# Minibinder variants against a shikimate kinase

The target is shikimate kinase from Bombilactobacillus: MMDIVLTGFMGSGKTTIGPLLAQELRLPFFDLDVQIVQLTGCSIVELFEDGENYFRQKEQEVLQKVIKQPGVLALGGGTPTRPSNRELLRHSGAQIILLEAQIQTIWQRLQQTQVQRPLVQTKDQLVALKKQRQKNYQQVANLCVQTDNYTPQQVVKQIAEQVLILRGSENYRN

The starting binder is: MSEAFKRFIKKLRERMKSGADPEEVAEAFKKIKDKYGPDLDDDEKELLDELFEIALTVAESKQ

All structures and outcomes here come from computation, and no affinity has been measured.

1. Mutating the binder with Ile9Glu, Lys45Tyr, Glu50Asp and Leu51Phe is predicted to weaken binding greatly. In helix 3, Phe51 loses leucine's contact with target Ile44 and spreads over Phe48, Gly51, Glu52 and Phe55, while Asp50 pairs with target Arg56 and Arg133. The binder shifts and its Arg13 loses a salt bridge to target Glu49. The starting sequence remains the working design.

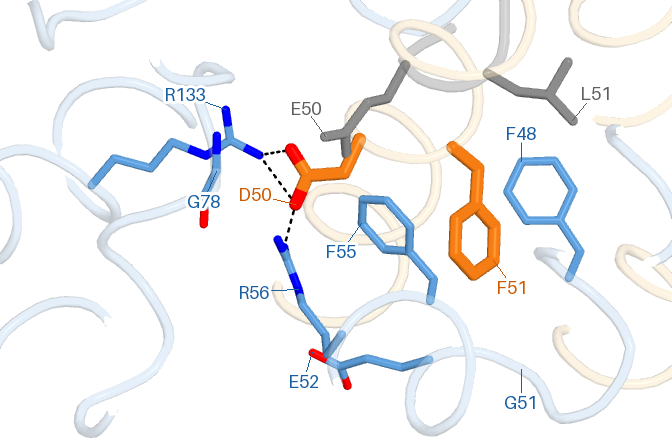
Glu50Asp and Leu51Phe near target Phe48, Phe55, Arg56 and Arg133, with old side chains gray, new ones orange and target residues blue. Each close-up shows one of several predicted models, with close polar atoms joined by dashes; the description keeps to bonds found in a majority of the models.

2. With Glu50Arg and Leu51Ile, predicted affinity decreases sharply. Ile51 keeps leucine's partners, target Ile44 and Phe48. Arg50 pairs with target Glu52 but puts a positive charge beside Arg56 and Arg133, so repulsion is a plausible cause. Neither mutation is kept.

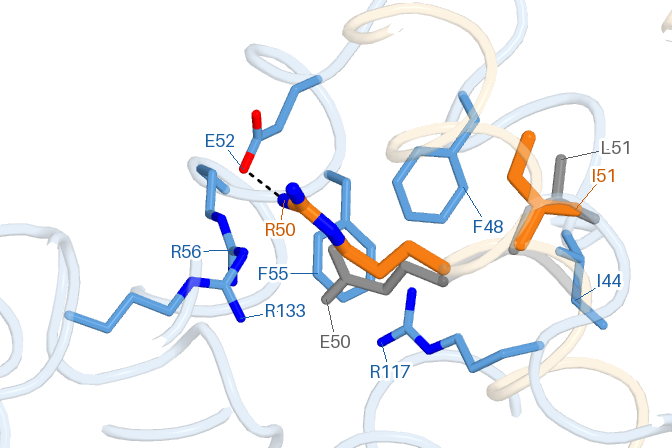
Glu50Arg and Leu51Ile near target Phe48, Glu52, Arg56 and Arg133.

3. Lys30Asn, Asp34Glu, Asp49Phe and Ile54Arg together improve predicted binding. The binder shifts, and in helix 3 Arg54 forms salt bridges with target Asp33 and Glu59, despite nearby Arg56. Phe49 extends beyond target Leu119 to Met10, Val120 and Leu129. In helix 2, Asn30 reaches target Pro118, while Glu34 makes no lasting contact. Charge pairing and nonpolar burial may both contribute, and this variant becomes the working design.

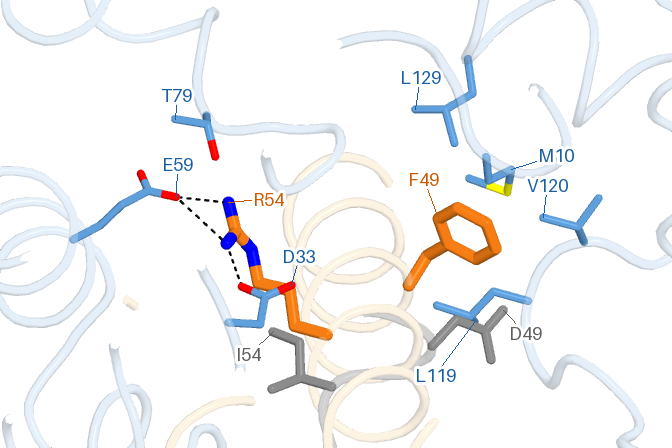
Ile54Arg and Asp49Phe with target Asp33, Glu59, Met10, Leu119, Val120 and Leu129.

4. Predicted binding is reduced by Ile9Tyr and Leu47Met. Tyr9, in helix 1, adds hydrogen bonds to the backbone of target Val45 and Glu49, and Met47 moves from target Glu52 to Phe48. Binder Phe49 loses target Val120, but the contacts offer no clear explanation. The pair is dropped.

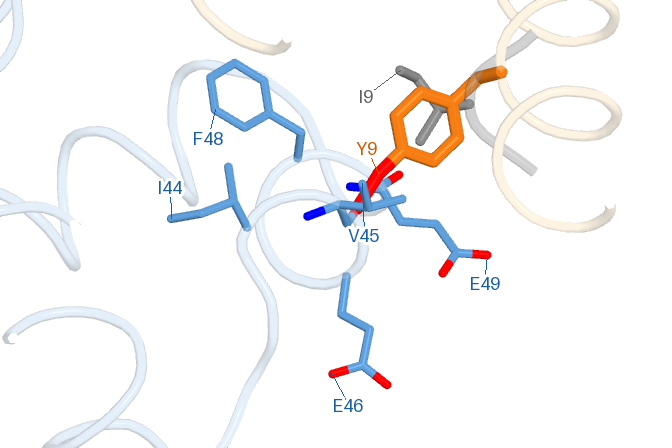
Ile9Tyr beside target Val45, Phe48 and Glu49.

5. Phe52Tyr and Val58Asn, both in helix 3, are predicted to weaken binding substantially. Tyr52 slides along a target loop from Arg117 toward Leu119. Asn58 bonds to the backbone of target Asp33 but gives up Val37. Added polarity may suit these packing sites poorly, and the working design stands.

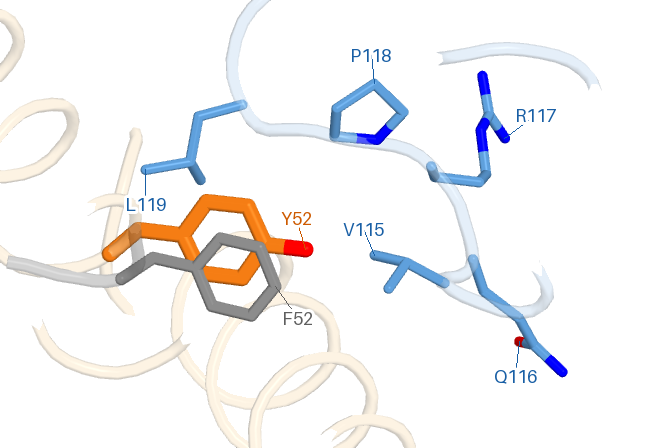
Phe52Tyr beside target Arg117, Pro118 and Leu119.

6. A large decrease in predicted affinity follows Lys33Ala, Glu46Tyr, Leu51His and Glu53Tyr. His51 hydrogen-bonds to target Glu52 but leaves the nonpolar Ile44 and Val45. Tyr53 forfeits a salt bridge to target Arg117, and Ala33 a hydrogen bond to the backbone of target Pro118. The losses cannot be separated, and all four mutations are discarded.

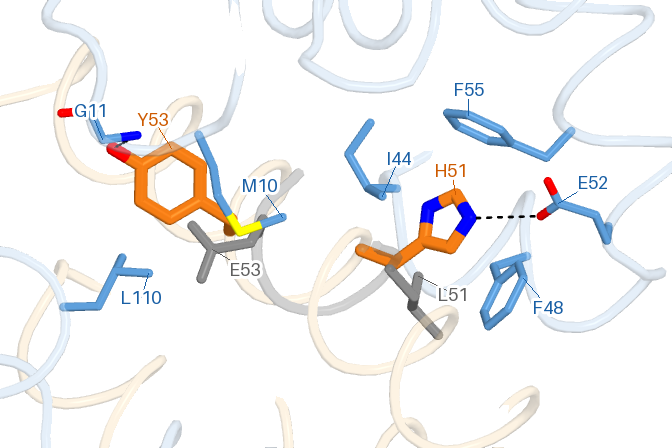
Leu51His and Glu53Tyr near target Ile44, Phe48, Glu52, Met10 and Leu110.

7. Lys33Gly with Leu48Trp leaves predicted binding essentially unchanged. Gly33, in helix 2, lets go of target Pro118 and Leu119, while the larger Trp48 covers both from helix 3. One mutation may offset the other; neither is adopted.

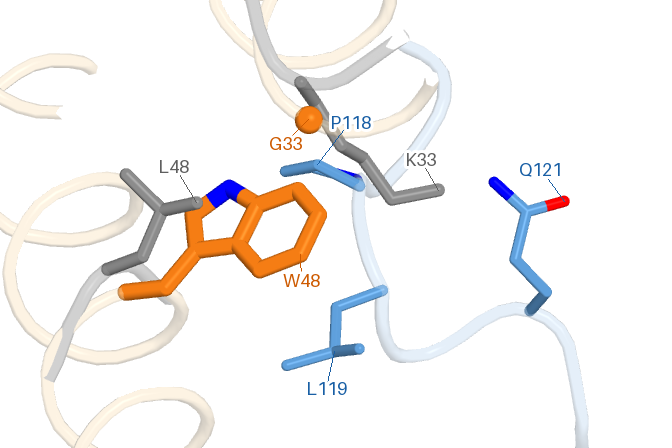
Lys33Gly and Leu48Trp beside target Pro118 and Leu119.

8. Ala26Gly and Glu46Gln make little difference to predicted affinity. Packing against target Val115 and Leu129, respectively, fades to a graze, suggesting that these contacts matter little. The working design is retained.

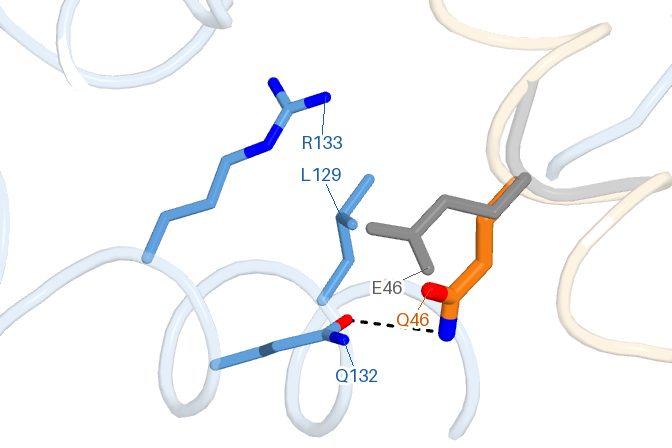
Glu46Gln near target Leu129, Gln132 and Arg133.

9. The pair Leu12His and Leu51Val strongly reduces predicted binding. His12, in helix 1, still meets target Val45, now with a polar ring. The shorter Val51 reaches target Phe48 but no longer Ile44 or Val45. Poorer nonpolar cover of this patch may be responsible, and the pair is set aside.

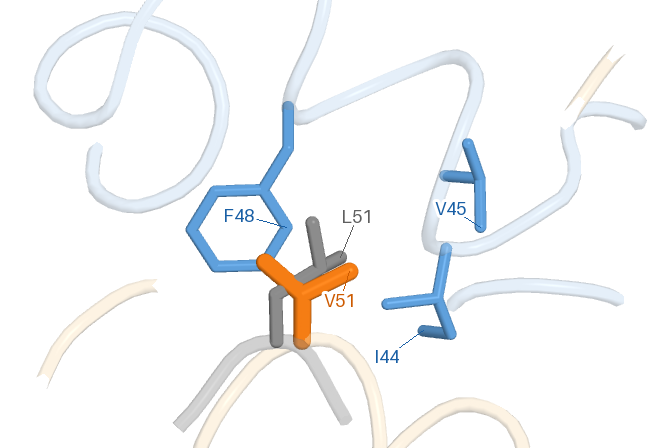
Leu51Val facing target Ile44, Val45 and Phe48.

10. Predicted affinity holds about level with Phe49Leu and Leu51Met. Leu49 keeps all of phenylalanine's partners, so a ring appears unnecessary. Met51 touches only target Phe48, which suggests that losing Ile44 and Val45 cannot alone explain the previous result. Nothing is carried forward.

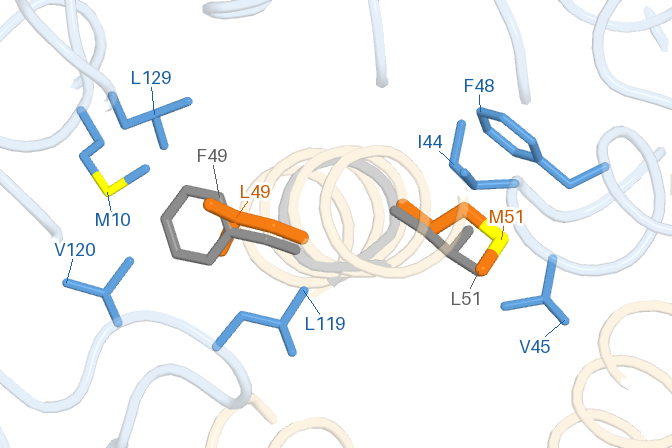
Phe49Leu and Leu51Met with target Met10, Leu119, Leu129 and Phe48.

11. For Lys45Gln and Phe49Tyr, predicted binding is much the same. Binder Lys45 only brushed target Leu119, so little is lost there. Tyr49 keeps target Leu119 and Val120 but releases Met10 and Leu129, apparently at little cost. The working design stays.

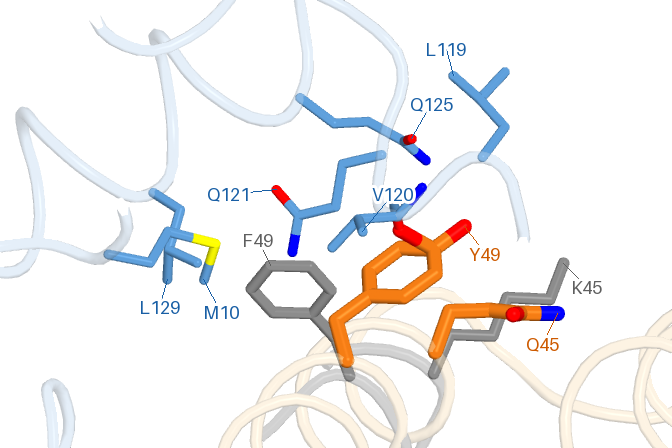
Phe49Tyr and Lys45Gln near target Met10, Leu119, Val120 and Leu129.

12. Leu51Lys combined with Arg54Met is predicted to weaken binding severely. Lys51 brings a charge against target Phe48. Met54 still packs against target Ile44 and Phe55 but cannot form salt bridges with Asp33 and Glu59. Either change could be costly, and both are rejected.

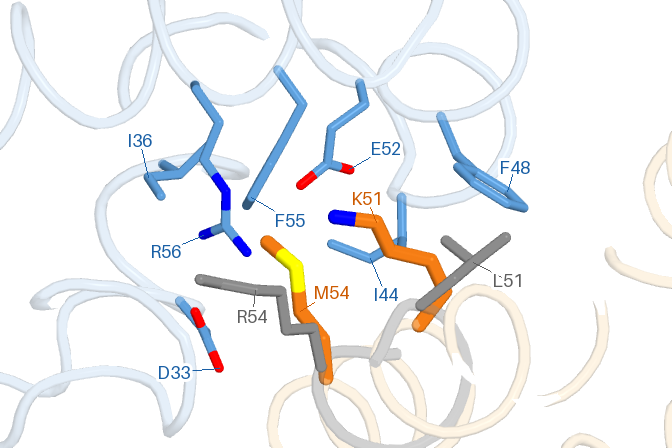
Arg54Met and Leu51Lys near target Asp33, Ile44, Phe48 and Phe55.

13. Phe49Val, Leu51Met, Glu53Arg and Ala55Glu, all in helix 3, produce no clear change in predicted affinity. Val49 retains target Met10 and Val120, Met51 holds target Phe48, and Arg53 loses the salt bridge to target Arg117. Glu55 gains hydrogen bonds to the backbone of target Ile44 and Val45, perhaps compensating. The variant is not adopted.

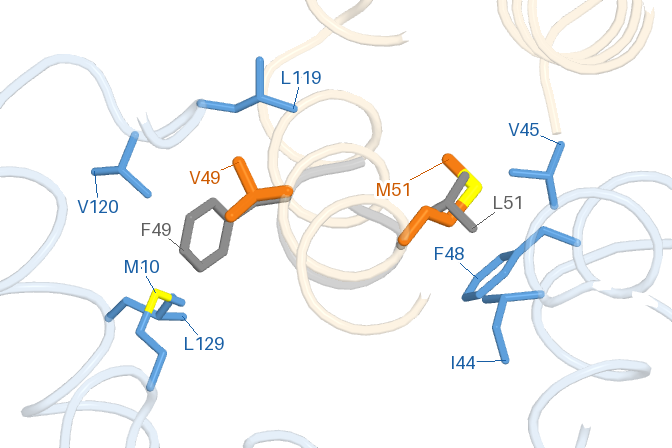
Phe49Val and Leu51Met with target Met10, Val120 and Phe48.

14. With Leu12Val, Arg13Trp, Phe29Tyr and Arg54Glu, predicted binding falls steeply. No reliable binding arrangement emerges, so new contacts are unknown. Trp13 cannot replace arginine's salt bridge to target Glu49, and Glu54 would face the like charges of target Asp33 and Glu59 if the binder stayed in place. The set is discarded.

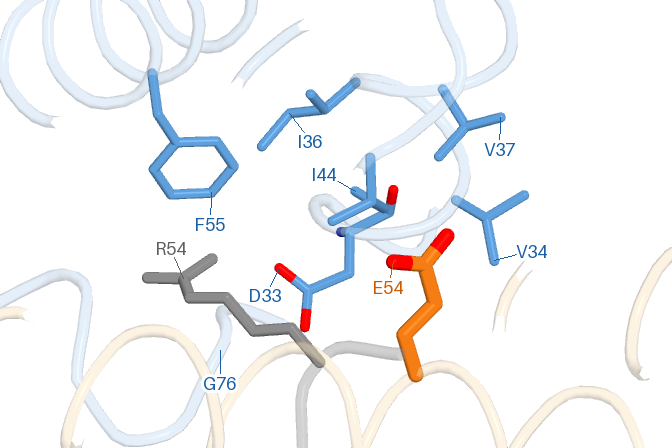
Arg54Glu with target Asp33, Ile44 and Phe55.

15. Glu46Pro and Leu56Pro greatly reduce predicted binding. The original residues touched target Leu129 and Val115, but the variant cannot be placed with confidence. Proline lacks a backbone NH and probably disrupts helix 3, which carries much of the interface. Neither mutation is retained.

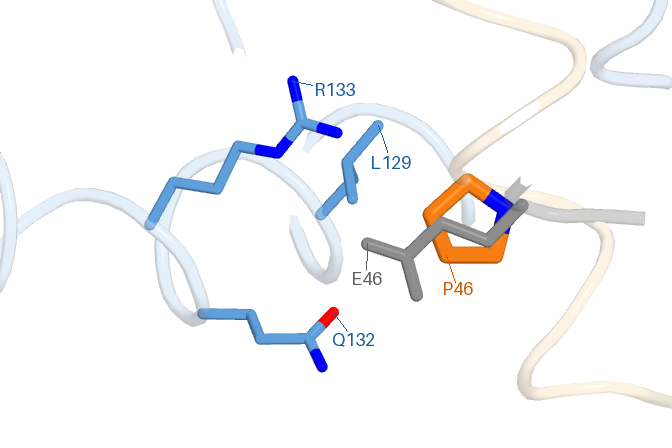
Glu46Pro with target Leu129, Gln132 and Arg133.

16. Predicted binding is about unchanged by Leu48Tyr, Phe49Asp, Leu51Met and Ser61Ala. Asp49 trades packing against target Met10 and Leu129 for hydrogen bonds to Val120 and Gln121, while Tyr48 covers target Pro118 and Val120. Met51 again rests on target Phe48. Tolerance of aspartate argues against Phe49 as the main source of the gain in variant 3. The working design is kept.

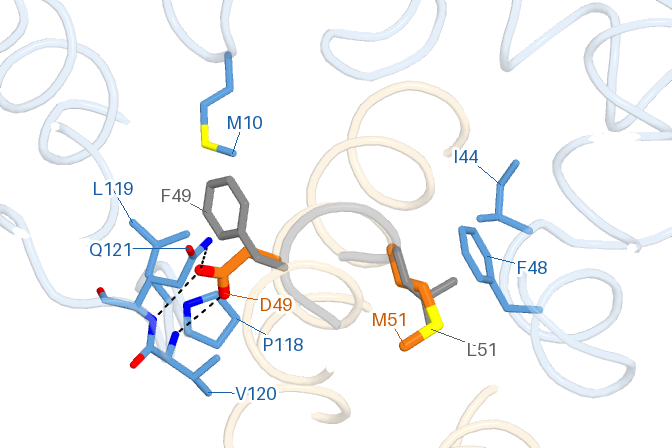
Phe49Asp and Leu51Met with target Leu119, Val120, Gln121 and Phe48.

17. Met16Phe, Lys45Leu, Glu50Thr and Leu51Val decrease predicted affinity. Thr50 replaces the salt bridge to target Arg56 with a hydrogen bond to Arg133, and Val51 touches only target Phe48. Positions 16 and 45 keep their partners, so the lost charge and the smaller side chain are the likelier causes. The variant is dropped.

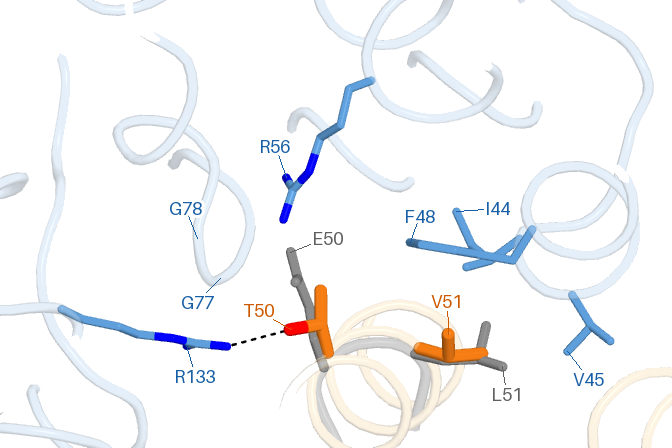
Leu51Val and Glu50Thr near target Phe48, Arg56 and Arg133.

18. The combination of Arg13Gln, Lys45Ala, Leu48Phe and Thr57Ser is predicted to weaken binding. Neutral Gln13 loses helix 1's salt bridge to target Glu49, a plausible cost. Phe48 of the binder moves from target Leu119 to Pro118, and Ser57 gains a hydrogen bond to target Asp31. None is carried forward.

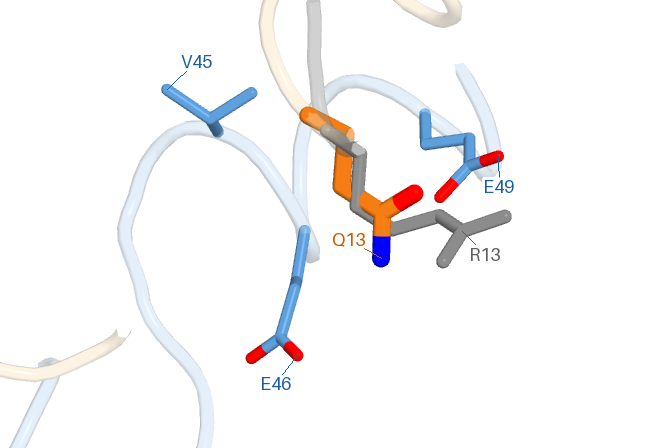
Arg13Gln near target Val45, Glu46 and Glu49.

19. Met16Leu and Leu51Ile increase predicted affinity. Leu16, in a binder loop, only skims target Val45, where methionine packed, and Ile51 narrows its contact to target Phe48. Binder Glu53 switches its salt bridge from target Arg117 to Arg133. These contacts do not readily explain the gain, although it points to Glu50Arg as the likelier liability in variant 2. Both mutations are kept.

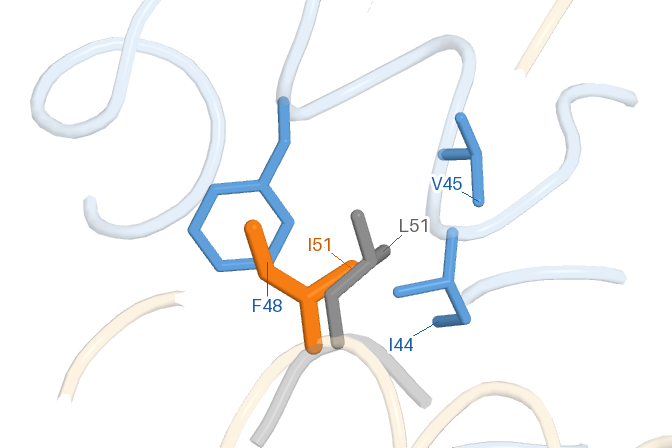
Leu51Ile facing target Ile44, Val45 and Phe48.

Variant 19 is the best design overall, adding Met16Leu and Leu51Ile to Lys30Asn, Asp34Glu, Asp49Phe and Ile54Arg. Its interface is confidently modelled, and its predicted binding is improved over the start.

Its sequence is: MSEAFKRFIKKLRERLKSGADPEEVAEAFNKIKEKYGPDLDDDEKELLFEIFERALTVAESKQ

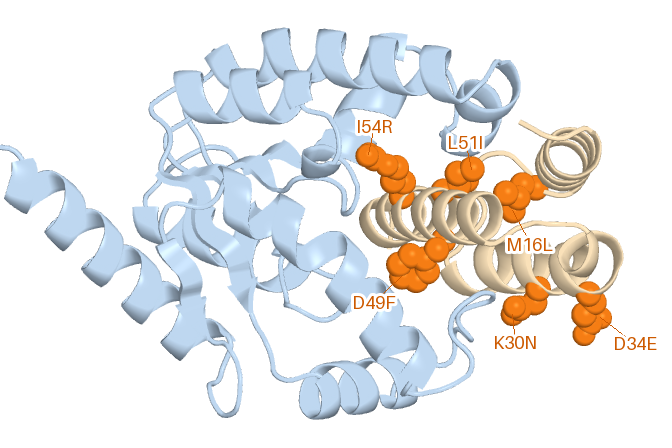
The whole final complex, with the target pale blue, the binder pale orange and side chains that differ from the start as orange spheres.

The predictions favor an intact helix 3 that matches the target's alternating charged and nonpolar surfaces. They favor an acidic residue at binder position 50 facing target Arg56, arginine at 54 facing target Asp33 and Glu59, and, from helix 1, arginine at 13 facing target Glu49. Between the charges, position 51 suits isoleucine, leucine or methionine against target Phe48, while Phe52 and Val58 supply nonpolar packing on target Pro118 and Val37. Position 49 accepts varied side chains.

The predictions disfavor proline in helix 3, removing or reversing the charges at 13, 50 and 54, added polarity at 52 and 58, and valine, rings or lysine at 51. Because every variant combines mutations, each of these preferences is an inference.